Side-chain replacements in a nanobody against a Mailhella sulfur relay protein

The target is a TusE/DsrC/DsvC family sulfur relay protein from Mailhella.

Target sequence: MAEVSYEGKTFEVDEDGFLLRFDDWCPEWLDYVKESEGIAELSDDHKKVIDFLQDYYKKNGIAPMVRIMTKNTGYKLKDIYALFPSGPGKGACKMAGLPKPTGCV

Starting nanobody, numbered sequentially along the chain: QVQLVESGGGLVQAGGSLRLSCGASGTLSVLNVMGWYRQASGKQRELVASIRIDGTASYADSVKGRFTISRDNAKNTVYLQMNSLKPEDTAVYYCKAILYGRAGDEFYWGQGTQVTVSS

Structure prediction before any mutation:
């Protein structure tokens, strides 16, 4: 367990920097990961992926596998990397406040 | 410790151009993300542009087409070419750099340089 401080707020994270508890997700967490990814502004496409990830996690208690993400959002893997440069796990799932995906690359 | 040294700020007439530079020292690592933020008087600080180690750049809508960010990885230096400047671009411009860590990323800030665009 580790801590991340951003703009005066502290977050508990796992050893790979994912939020320890989804319920700690907030706008400051979103901004932290967005800035770390080098993304200037989040588009509607970013928000669509994030919304899907959070809804999936709320229903299933785990992060979706990449194939499930691409199938359900309609974005190909290359589109996910274009939106989230660090990829579906460290980029998209992390930004959405999900735990580290199991079985990721 | 990473230290960021900025240069290139100043006073310029509307429609003019300015080039900001920011060099990083105190590390042998190439910084994962470098970028520019600005804060106008009485406003929240905003991201202007950022550039990743692979050269992928991202811009705020307000500066697209006018500003160009670039970097020299060998020098750990980031540049912001600002063209077609408007009075609205008047702000303190801050260099920012990010070094990825395993659990948390390290954020480094410059001291800021004033850019003033007169009409």
């Amino acid at each position: 367990m580790a801590e991340v401080s951003y703009e005066g707020k502290t977050f508990e994270v796992d050893e790979d920097g994912f939020l320890l508890r989804f319920d700690d997700w907030c706008p400051e967490w979103l901004d932290y990961v967005k800035e770390s990814e080098g993304i200037a502004e989040l588009s509607d496409d970013h928000k669509k992926v994030i919304d899907f990830l959070q809804d999936y996690y709320k229903k299933n208690g785990i992060a979706p596998m990449v194939r499930i993400m691409t199938k359900n959002t309609g974005y190909k893997l290359k589109d996910i990397y274009a939106l989230f440069p660090s990829g579906p796990g460290k980029g998209a799932c992390k930004m959405a406040g999900l735990p580290k995906p199991t079985g990721c690359v | 410790q990473v230290q960021l040294v900025e240069s290139g700020g100043g006073l310029v007439q509307a429609g003019g151009s300015l080039r900001l530079s920011c060099g990083a020292s105190g590390t042998l690592s190439v910084l994962n993300v470098m970028g520019w933020y600005r804060q106008a008087s009485g406003k929240q600080r905003e991201l202007v542009a950022s550039i990743r180690i692979d050269g992928t750049a991202s811009y705020a809508d307000s500066v697209k087409g006018r500003f160009t960010i670039s970097r020299d990885n060998a020098k750990n230096t980031v540049y912001l070419q600002m063209n077609s400047l408007k009075p609205e671009d008047t702000a303190v411009y801050y260099c920012k750099a990010i070094l990825y860590g395993r659990a948390g990323d390290e954020f480094y800030w410059g001291q800021g340089t004033q850019v003033t665009v007169s009409s």

All structures here are modeled, so read every effect on binding as a prediction rather than a measurement.

The binder's Ser58, in CDR2, rests against target Ile39 and Ala40 and hydrogen-bonds to the Ala40 backbone. Evaluate arginine in place of Ser58 against the reference, meaning the best design so far: better binder, worse binder, or equivalent?

Prediction: A much worse binder. The variant has no reliable modeled position on the target. A long side chain probably cannot fit where serine sits so close to the target's loop.

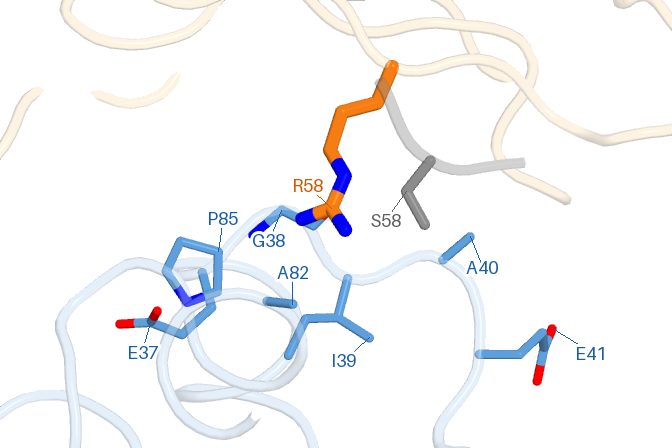
Arginine in place of Ser58 near target Ile39 and Ala40, with the old side chain gray, the new one orange and target residues blue. Dashes in these pictures mark polar contacts in a single prediction; some don't hold up in repeat predictions, and the text doesn't count them.

In CDR3, the binder's Asp105 hydrogen-bonds to target Ser36 and, through its backbone, to target Tyr32. If glutamine in place of Asp105 were adopted, would it be worth keeping?

Prediction: No, binding declines. Glutamine lies against both residues but makes neither hydrogen bond. It is polar, but apparently lacks the length or charge that suits this spot.

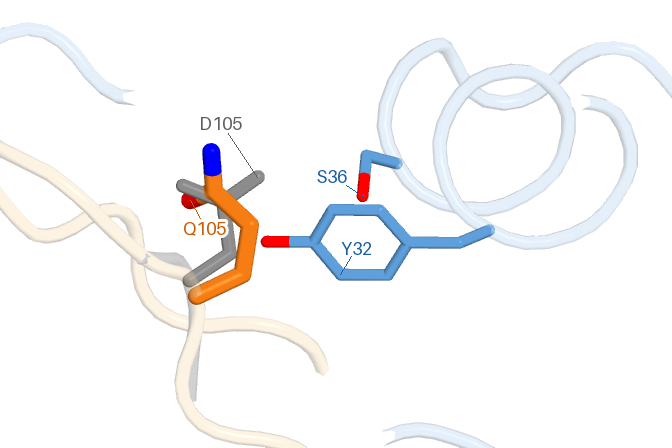
Glutamine in place of Asp105, with target Tyr32 and Ser36.

Is the variant with tyrosine in place of Ser58, the binder's contact with target Ile39 and Ala40, a poorer binder than the reference?

Prediction: Yes, far poorer. Again no trustworthy complex emerges. A neutral ring fares like charged arginine, which points to size as the problem.

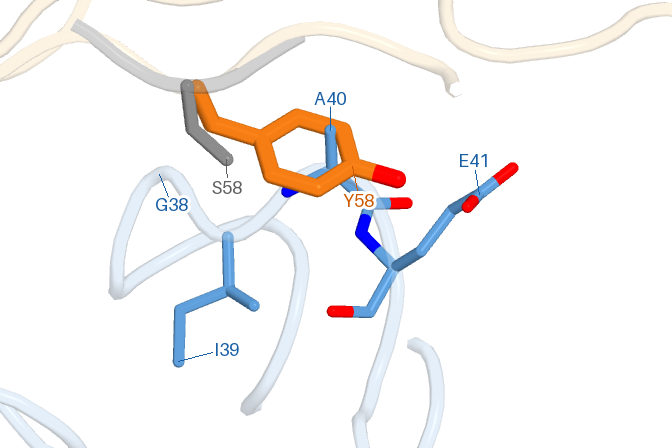
Tyrosine in place of Ser58, overlaid on the reference pose beside target Gly38 to Glu41.

The binder's Thr56, in CDR2, has no lasting contact with the target. What does arginine in place of Thr56 do to affinity?

Prediction: It raises it. Arginine hydrogen-bonds to the backbone of target Tyr81 and Ala82 and lies against Ala82 and Pro85. Its reach likely lets it donate to carbonyls at a helix end that threonine cannot get to. This variant becomes the reference.

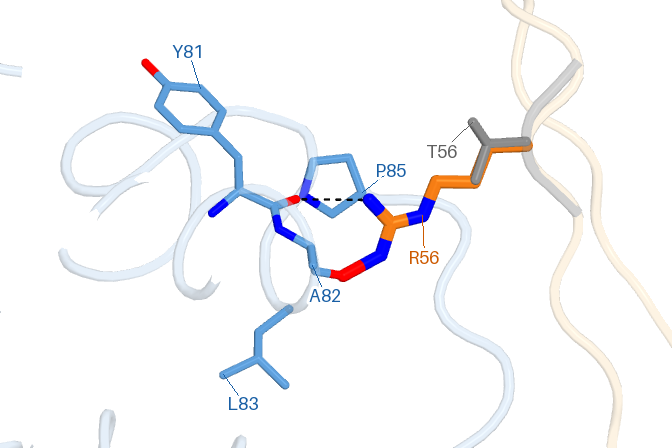
Arginine in place of Thr56, with target Tyr81, Ala82 and Pro85.

The binder's Gly104, in CDR3, only grazes target Val4 and Tyr32. Is isoleucine in place of Gly104 a gain or a loss for binding?

Prediction: Seemingly neither. Isoleucine meets target Ala2 and Glu3, while binder Ile98 and Tyr100 add contact with target Ser36, and binder Arg102 with target Glu15. The contacts do not explain why this brings no benefit. The reference keeps glycine.

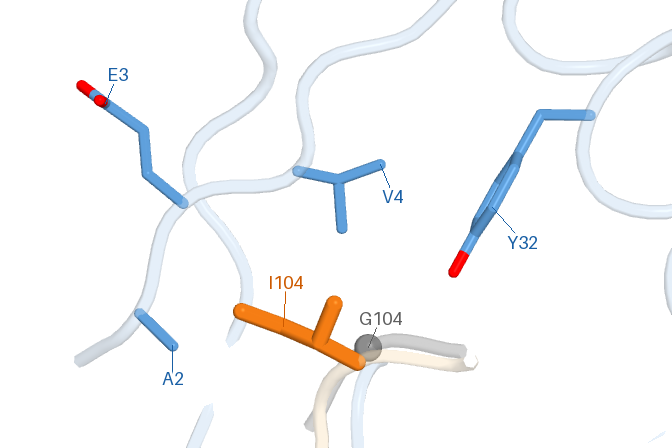
Isoleucine in place of Gly104, with target Ala2, Glu3, Val4 and Tyr32.

The binder's Arg52, in CDR2, forms a salt bridge with target Glu37, hydrogen-bonds to its backbone and touches target Pro85. Evaluate tryptophan in place of Arg52: better, worse, or equivalent?

Prediction: Much worse. The model cannot place this variant with confidence. Tryptophan has no charge to pair with glutamate, and its rigid ring is probably a poor substitute for a flexible hydrogen-bond donor.

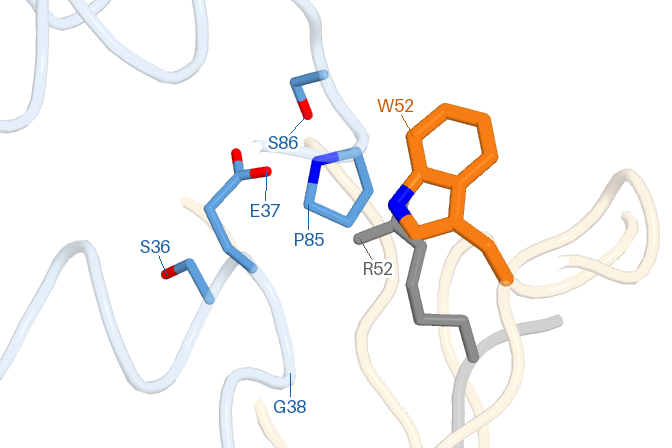
Tryptophan in place of Arg52, with target Glu37, Gly38 and Pro85.

The binder's Val33, in CDR1, brushes target Glu35, Ser36 and Gly38. Would isoleucine in place of Val33 be worth keeping?

Prediction: No, binding declines. Isoleucine settles against Gly38, but binder Tyr37 stops packing against target Glu35, and binder Arg56 loses its bond to the backbone of target Ala82. Even one extra carbon may nudge the partners out of alignment.

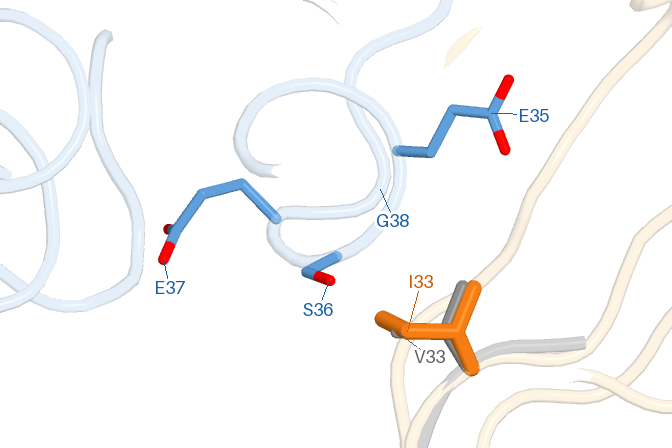
Isoleucine in place of Val33, with target Glu35 to Gly38.

The binder's Tyr100, in CDR3, hydrogen-bonds to the backbone of target Ser36. Is the variant with histidine in place of Tyr100 a poorer binder than the reference?

Prediction: No, it is a better binder. Histidine keeps that bond and adds one to the Ser36 side chain, plausibly because its compact ring can both donate and accept. Binder Arg102 gains a salt bridge with target Glu15, and binder Val33 and Ile98 close up on target Gly38 and Glu35, respectively, although binder Tyr37 and Ala103 lose some packing. The reference now carries Arg56 and His100.

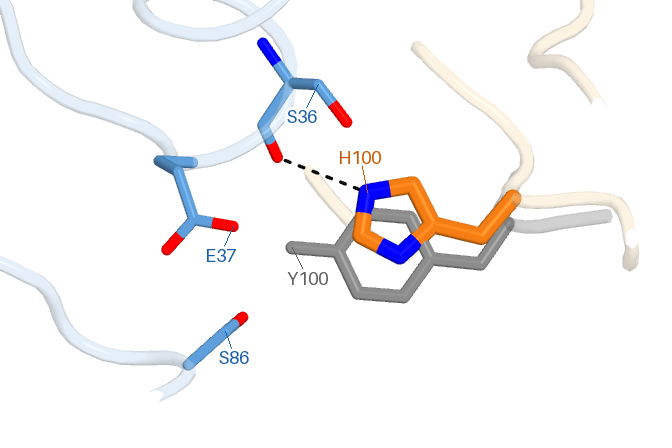
Histidine in place of Tyr100, with target Ser36, Glu37 and Ser86.

The binder's Asp105 still hydrogen-bonds to target Tyr32 and Ser36, and now also lies against Tyr32. What does isoleucine in place of Asp105 do to affinity?

Prediction: It reduces it sharply. Isoleucine touches both residues but bonds to neither. Binder His100 loses its bond to the Ser36 side chain, and binder Arg102 loses its hydrogen bond and salt bridge to target Glu15. Aspartate seems to support a wider polar network that a hydrocarbon cannot.

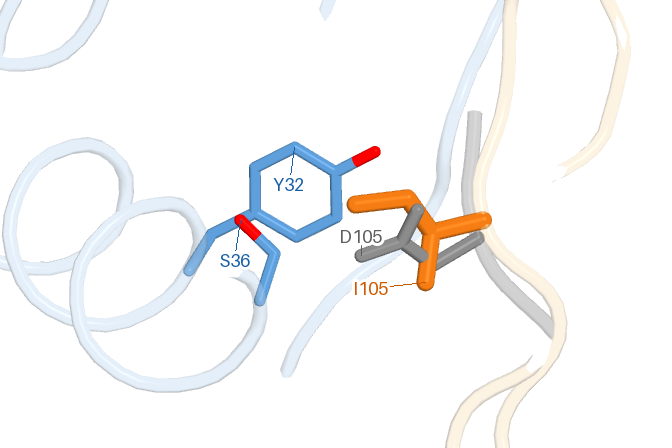
Isoleucine in place of Asp105, with target Tyr32 and Ser36.

The binder's Ile98, in CDR3, sits against target Glu35. Is asparagine in place of Ile98 a gain or a loss?

Prediction: Seemingly a large loss. Asparagine makes only faint contact with target Ser36, and binder His100 loses its bond to that residue's backbone. Farther away, binder Ser58 and Asp61 ease off target Ile39 and Glu41. Isoleucine's nonpolar bulk probably helps seat the binder on this helix.

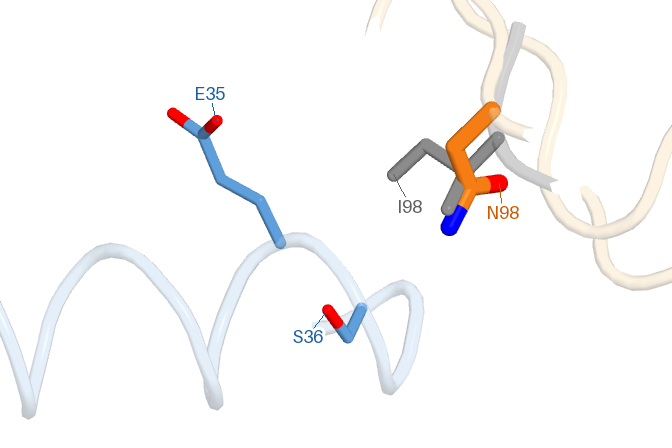
Asparagine in place of Ile98, with target Glu35 and Ser36.

The binder's Ala103, in CDR3, lightly touches target Ala2, Val4, Val13 through Gly17, and Tyr32. Evaluate tyrosine in place of Ala103: better, worse, or equivalent?

Prediction: Much worse. The ring meets target Ala2 and Glu15, but neighboring binder Arg102 loses its salt bridges to target Glu15 and Asp16 and its bond to the Glu15 backbone. Alanine's many light contacts may signal a snug hollow with little spare room.

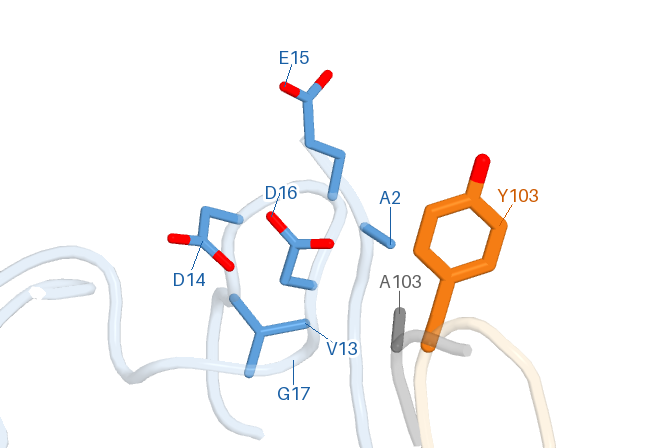
Tyrosine in place of Ala103, with target Ala2 and Val13 to Gly17.

Would proline in place of Asp105, the binder's hydrogen-bond partner for target Tyr32 and Ser36, be worth keeping?

Prediction: No, binding declines steeply. Proline touches both residues without bonding, and binder His100 and Arg102 suffer the same losses as with isoleucine at 105. Proline has neither a polar side chain nor a backbone NH, which likely leaves it unable to join the network.

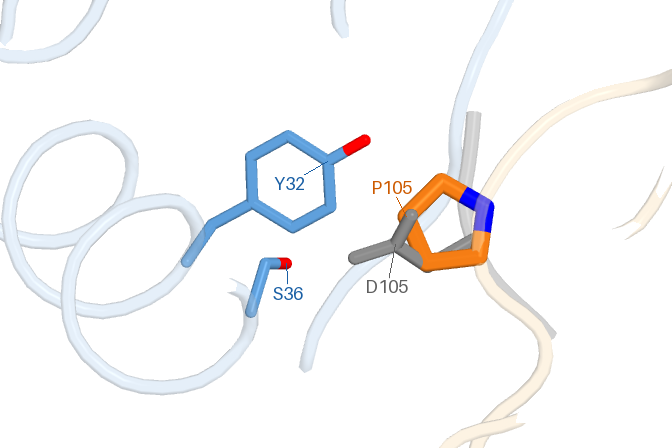
Proline in place of Asp105, with target Tyr32 and Ser36.

Is the variant with proline in place of Ala103, which nestles near target Val13 through Gly17, a poorer binder than the reference?

Prediction: Yes, a poorer binder. Proline presses against target Ala2 and Val13, and binder Arg102 loses its salt bridge to target Glu15. The ring may crowd the hollow or constrain the loop, though the contacts do not settle which.

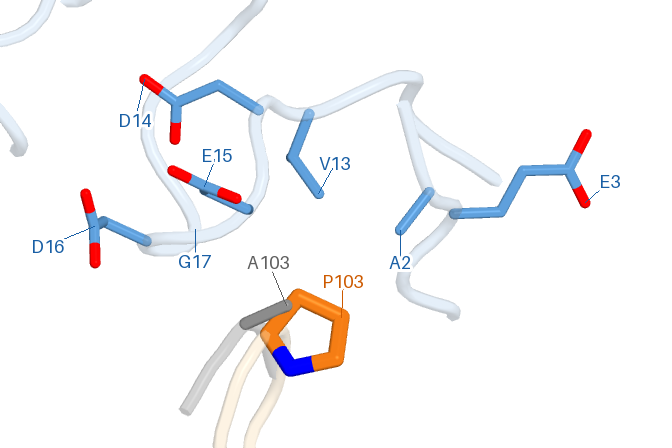
Proline in place of Ala103, with target Ala2, Val13 and Glu15.

What does phenylalanine in place of Ser58, the binder residue lying on target Ile39 and bonded to the Ala40 backbone, do to affinity?

Prediction: It reduces it greatly. The ring lies against target Gly38 and Pro85 instead, and the Ala40 bond is gone. Binder Arg56 loses contact with Pro85, and binder Asp61 loses its backbone bond to target Glu41. As with arginine and tyrosine, the site appears to need something small that can bond at close range.

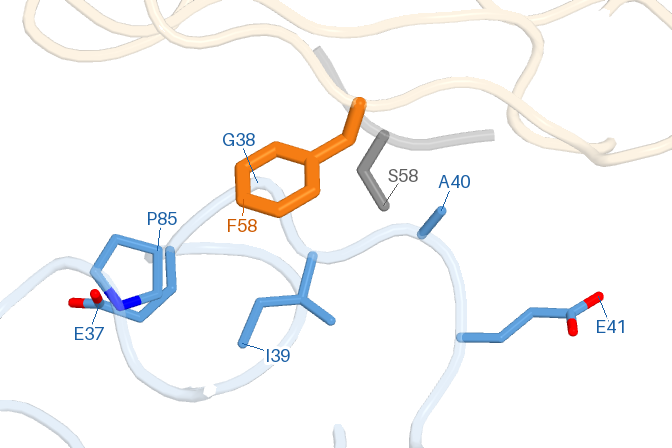
Phenylalanine in place of Ser58, with target Gly38, Ile39, Ala40 and Pro85.

Is phenylalanine in place of Asp105, which links the binder to target Tyr32 and Ser36 by hydrogen bonds, a gain or a loss?

Prediction: Seemingly a large loss. The backbone bond to Tyr32 survives and the ring touches both residues, but neither position 105 nor binder His100 bonds to Ser36 any longer. New bonds from binder Asn32 and Ser50 to the target backbone do not compensate. Every replacement at 105 gives up aspartate's bond to Ser36, suggesting that it matters most.

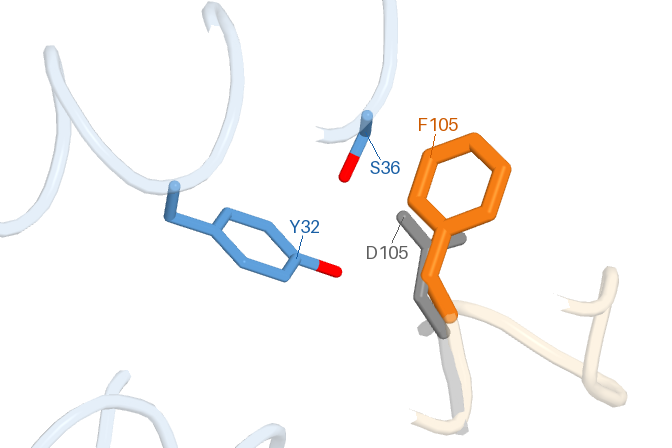
Phenylalanine in place of Asp105, with target Tyr32 and Ser36.

The binder's Phe107, in CDR3, lies against target Tyr6 and Tyr32. Evaluate methionine in place of Phe107: better, worse, or equivalent?

Prediction: Better. Methionine keeps both contacts, and binder Tyr37 regains its packing against target Glu35, although binder Arg102 gives up its salt bridge to target Glu15. A flexible nonpolar chain may fit the two tyrosines more comfortably than a rigid ring. Met107 joins Arg56 and His100 in the reference.

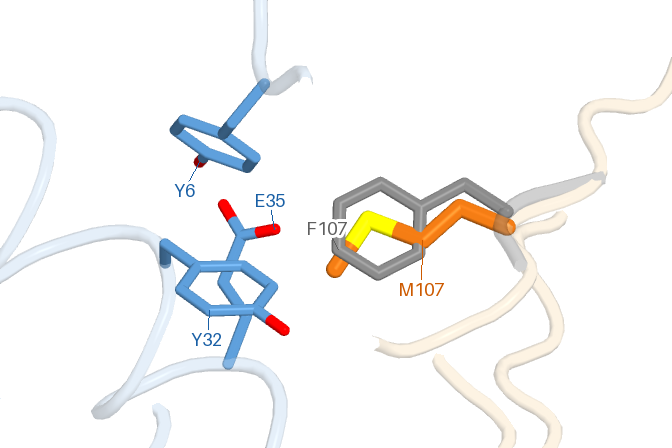
Methionine in place of Phe107, with target Tyr6, Tyr32 and Glu35.

With Met107 present, the binder's Ala103 still skims target Ala2, Val4, Val13 through Gly17, and Tyr32. Would tyrosine in place of Ala103 be worth keeping in this setting?

Prediction: No, binding declines steeply. Tyrosine again meets Ala2 and Glu15, while binder Arg102 loses its hold on target Glu15 and its salt bridge to target Asp16. The hollow seems no roomier than before.

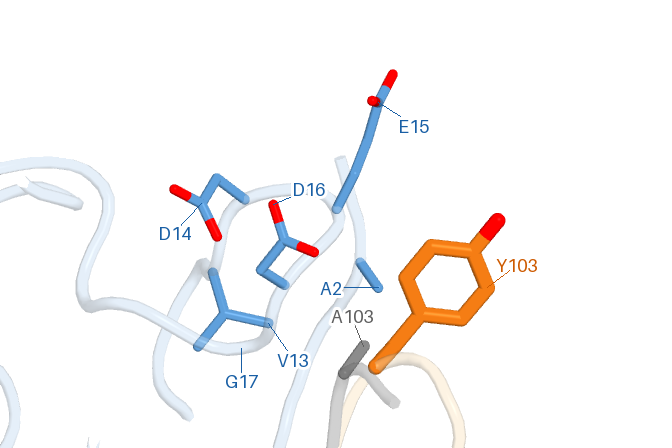
Tyrosine in place of Ala103 in the Met107 design, with target Ala2, Glu15 and Asp16.

Is the variant with phenylalanine in place of Ala103, at that same lightly touching position, a poorer binder than the reference?

Prediction: Yes, poorer, though less drastically than with tyrosine. The ring meets target Ala2 and Glu15, and binder Arg102 loses its packing against Glu15 and its salt bridge to target Asp16. Every replacement for alanine here disturbs Arg102, which suggests that added bulk displaces the loop.

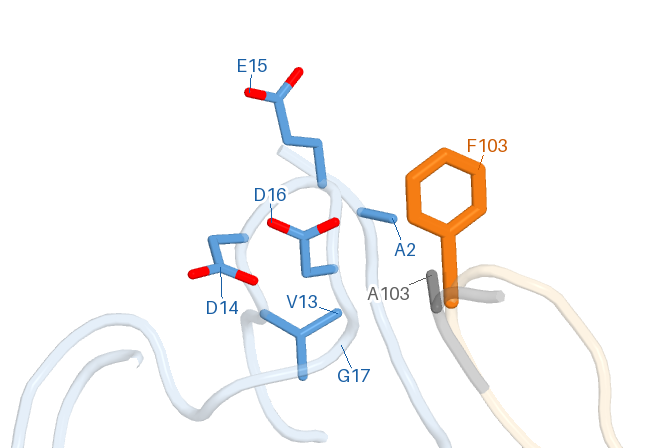
Phenylalanine in place of Ala103, with target Ala2, Glu15 and Asp16.

The best design overall has arginine in place of Thr56, histidine in place of Tyr100 and methionine in place of Phe107. Its interface is modeled with confidence, and it is predicted to bind far better than the starting nanobody.

Final sequence: QVQLVESGGGLVQAGGSLRLSCGASGTLSVLNVMGWYRQASGKQRELVASIRIDGRASYADSVKGRFTISRDNAKNTVYLQMNSLKPEDTAVYYCKAILHGRAGDEMYWGQGTQVTVSS

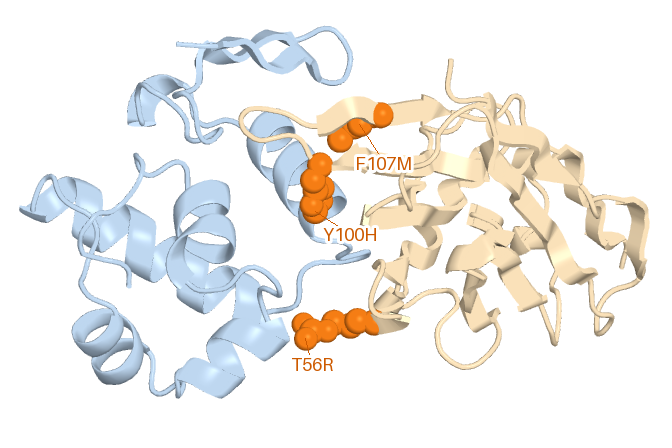
The final complex, with the target pale blue, the binder pale orange and the side chains that differ from the start as orange spheres.

The predictions favor a binder that grips the target from Tyr32 to Glu41 with well-placed polar groups. Target Ser36 is best served by a short acidic side chain at binder position 105 and a compact polar ring at 100. Target Glu35 takes a salt bridge from binder Lys96 and a hydrogen bond from binder Tyr37, both untested by replacement, along with nonpolar support from binder Ile98. Target Ile39 and Ala40 call for a small hydrogen-bonding residue at 58.

Around that core, the predictions favor long, positive hydrogen-bond donors: binder Arg52 for target Glu37, Arg56 for the backbone near target Tyr81, and Arg102 for target Glu15 and Asp16. Target Tyr6 and Tyr32 suit a flexible nonpolar side chain at 107. The changes to avoid are added bulk at binder positions 33, 58 and 103, tryptophan at 52, asparagine at 98, and loss of aspartate at 105. Extra contact alone, as at 104, brings no predicted gain.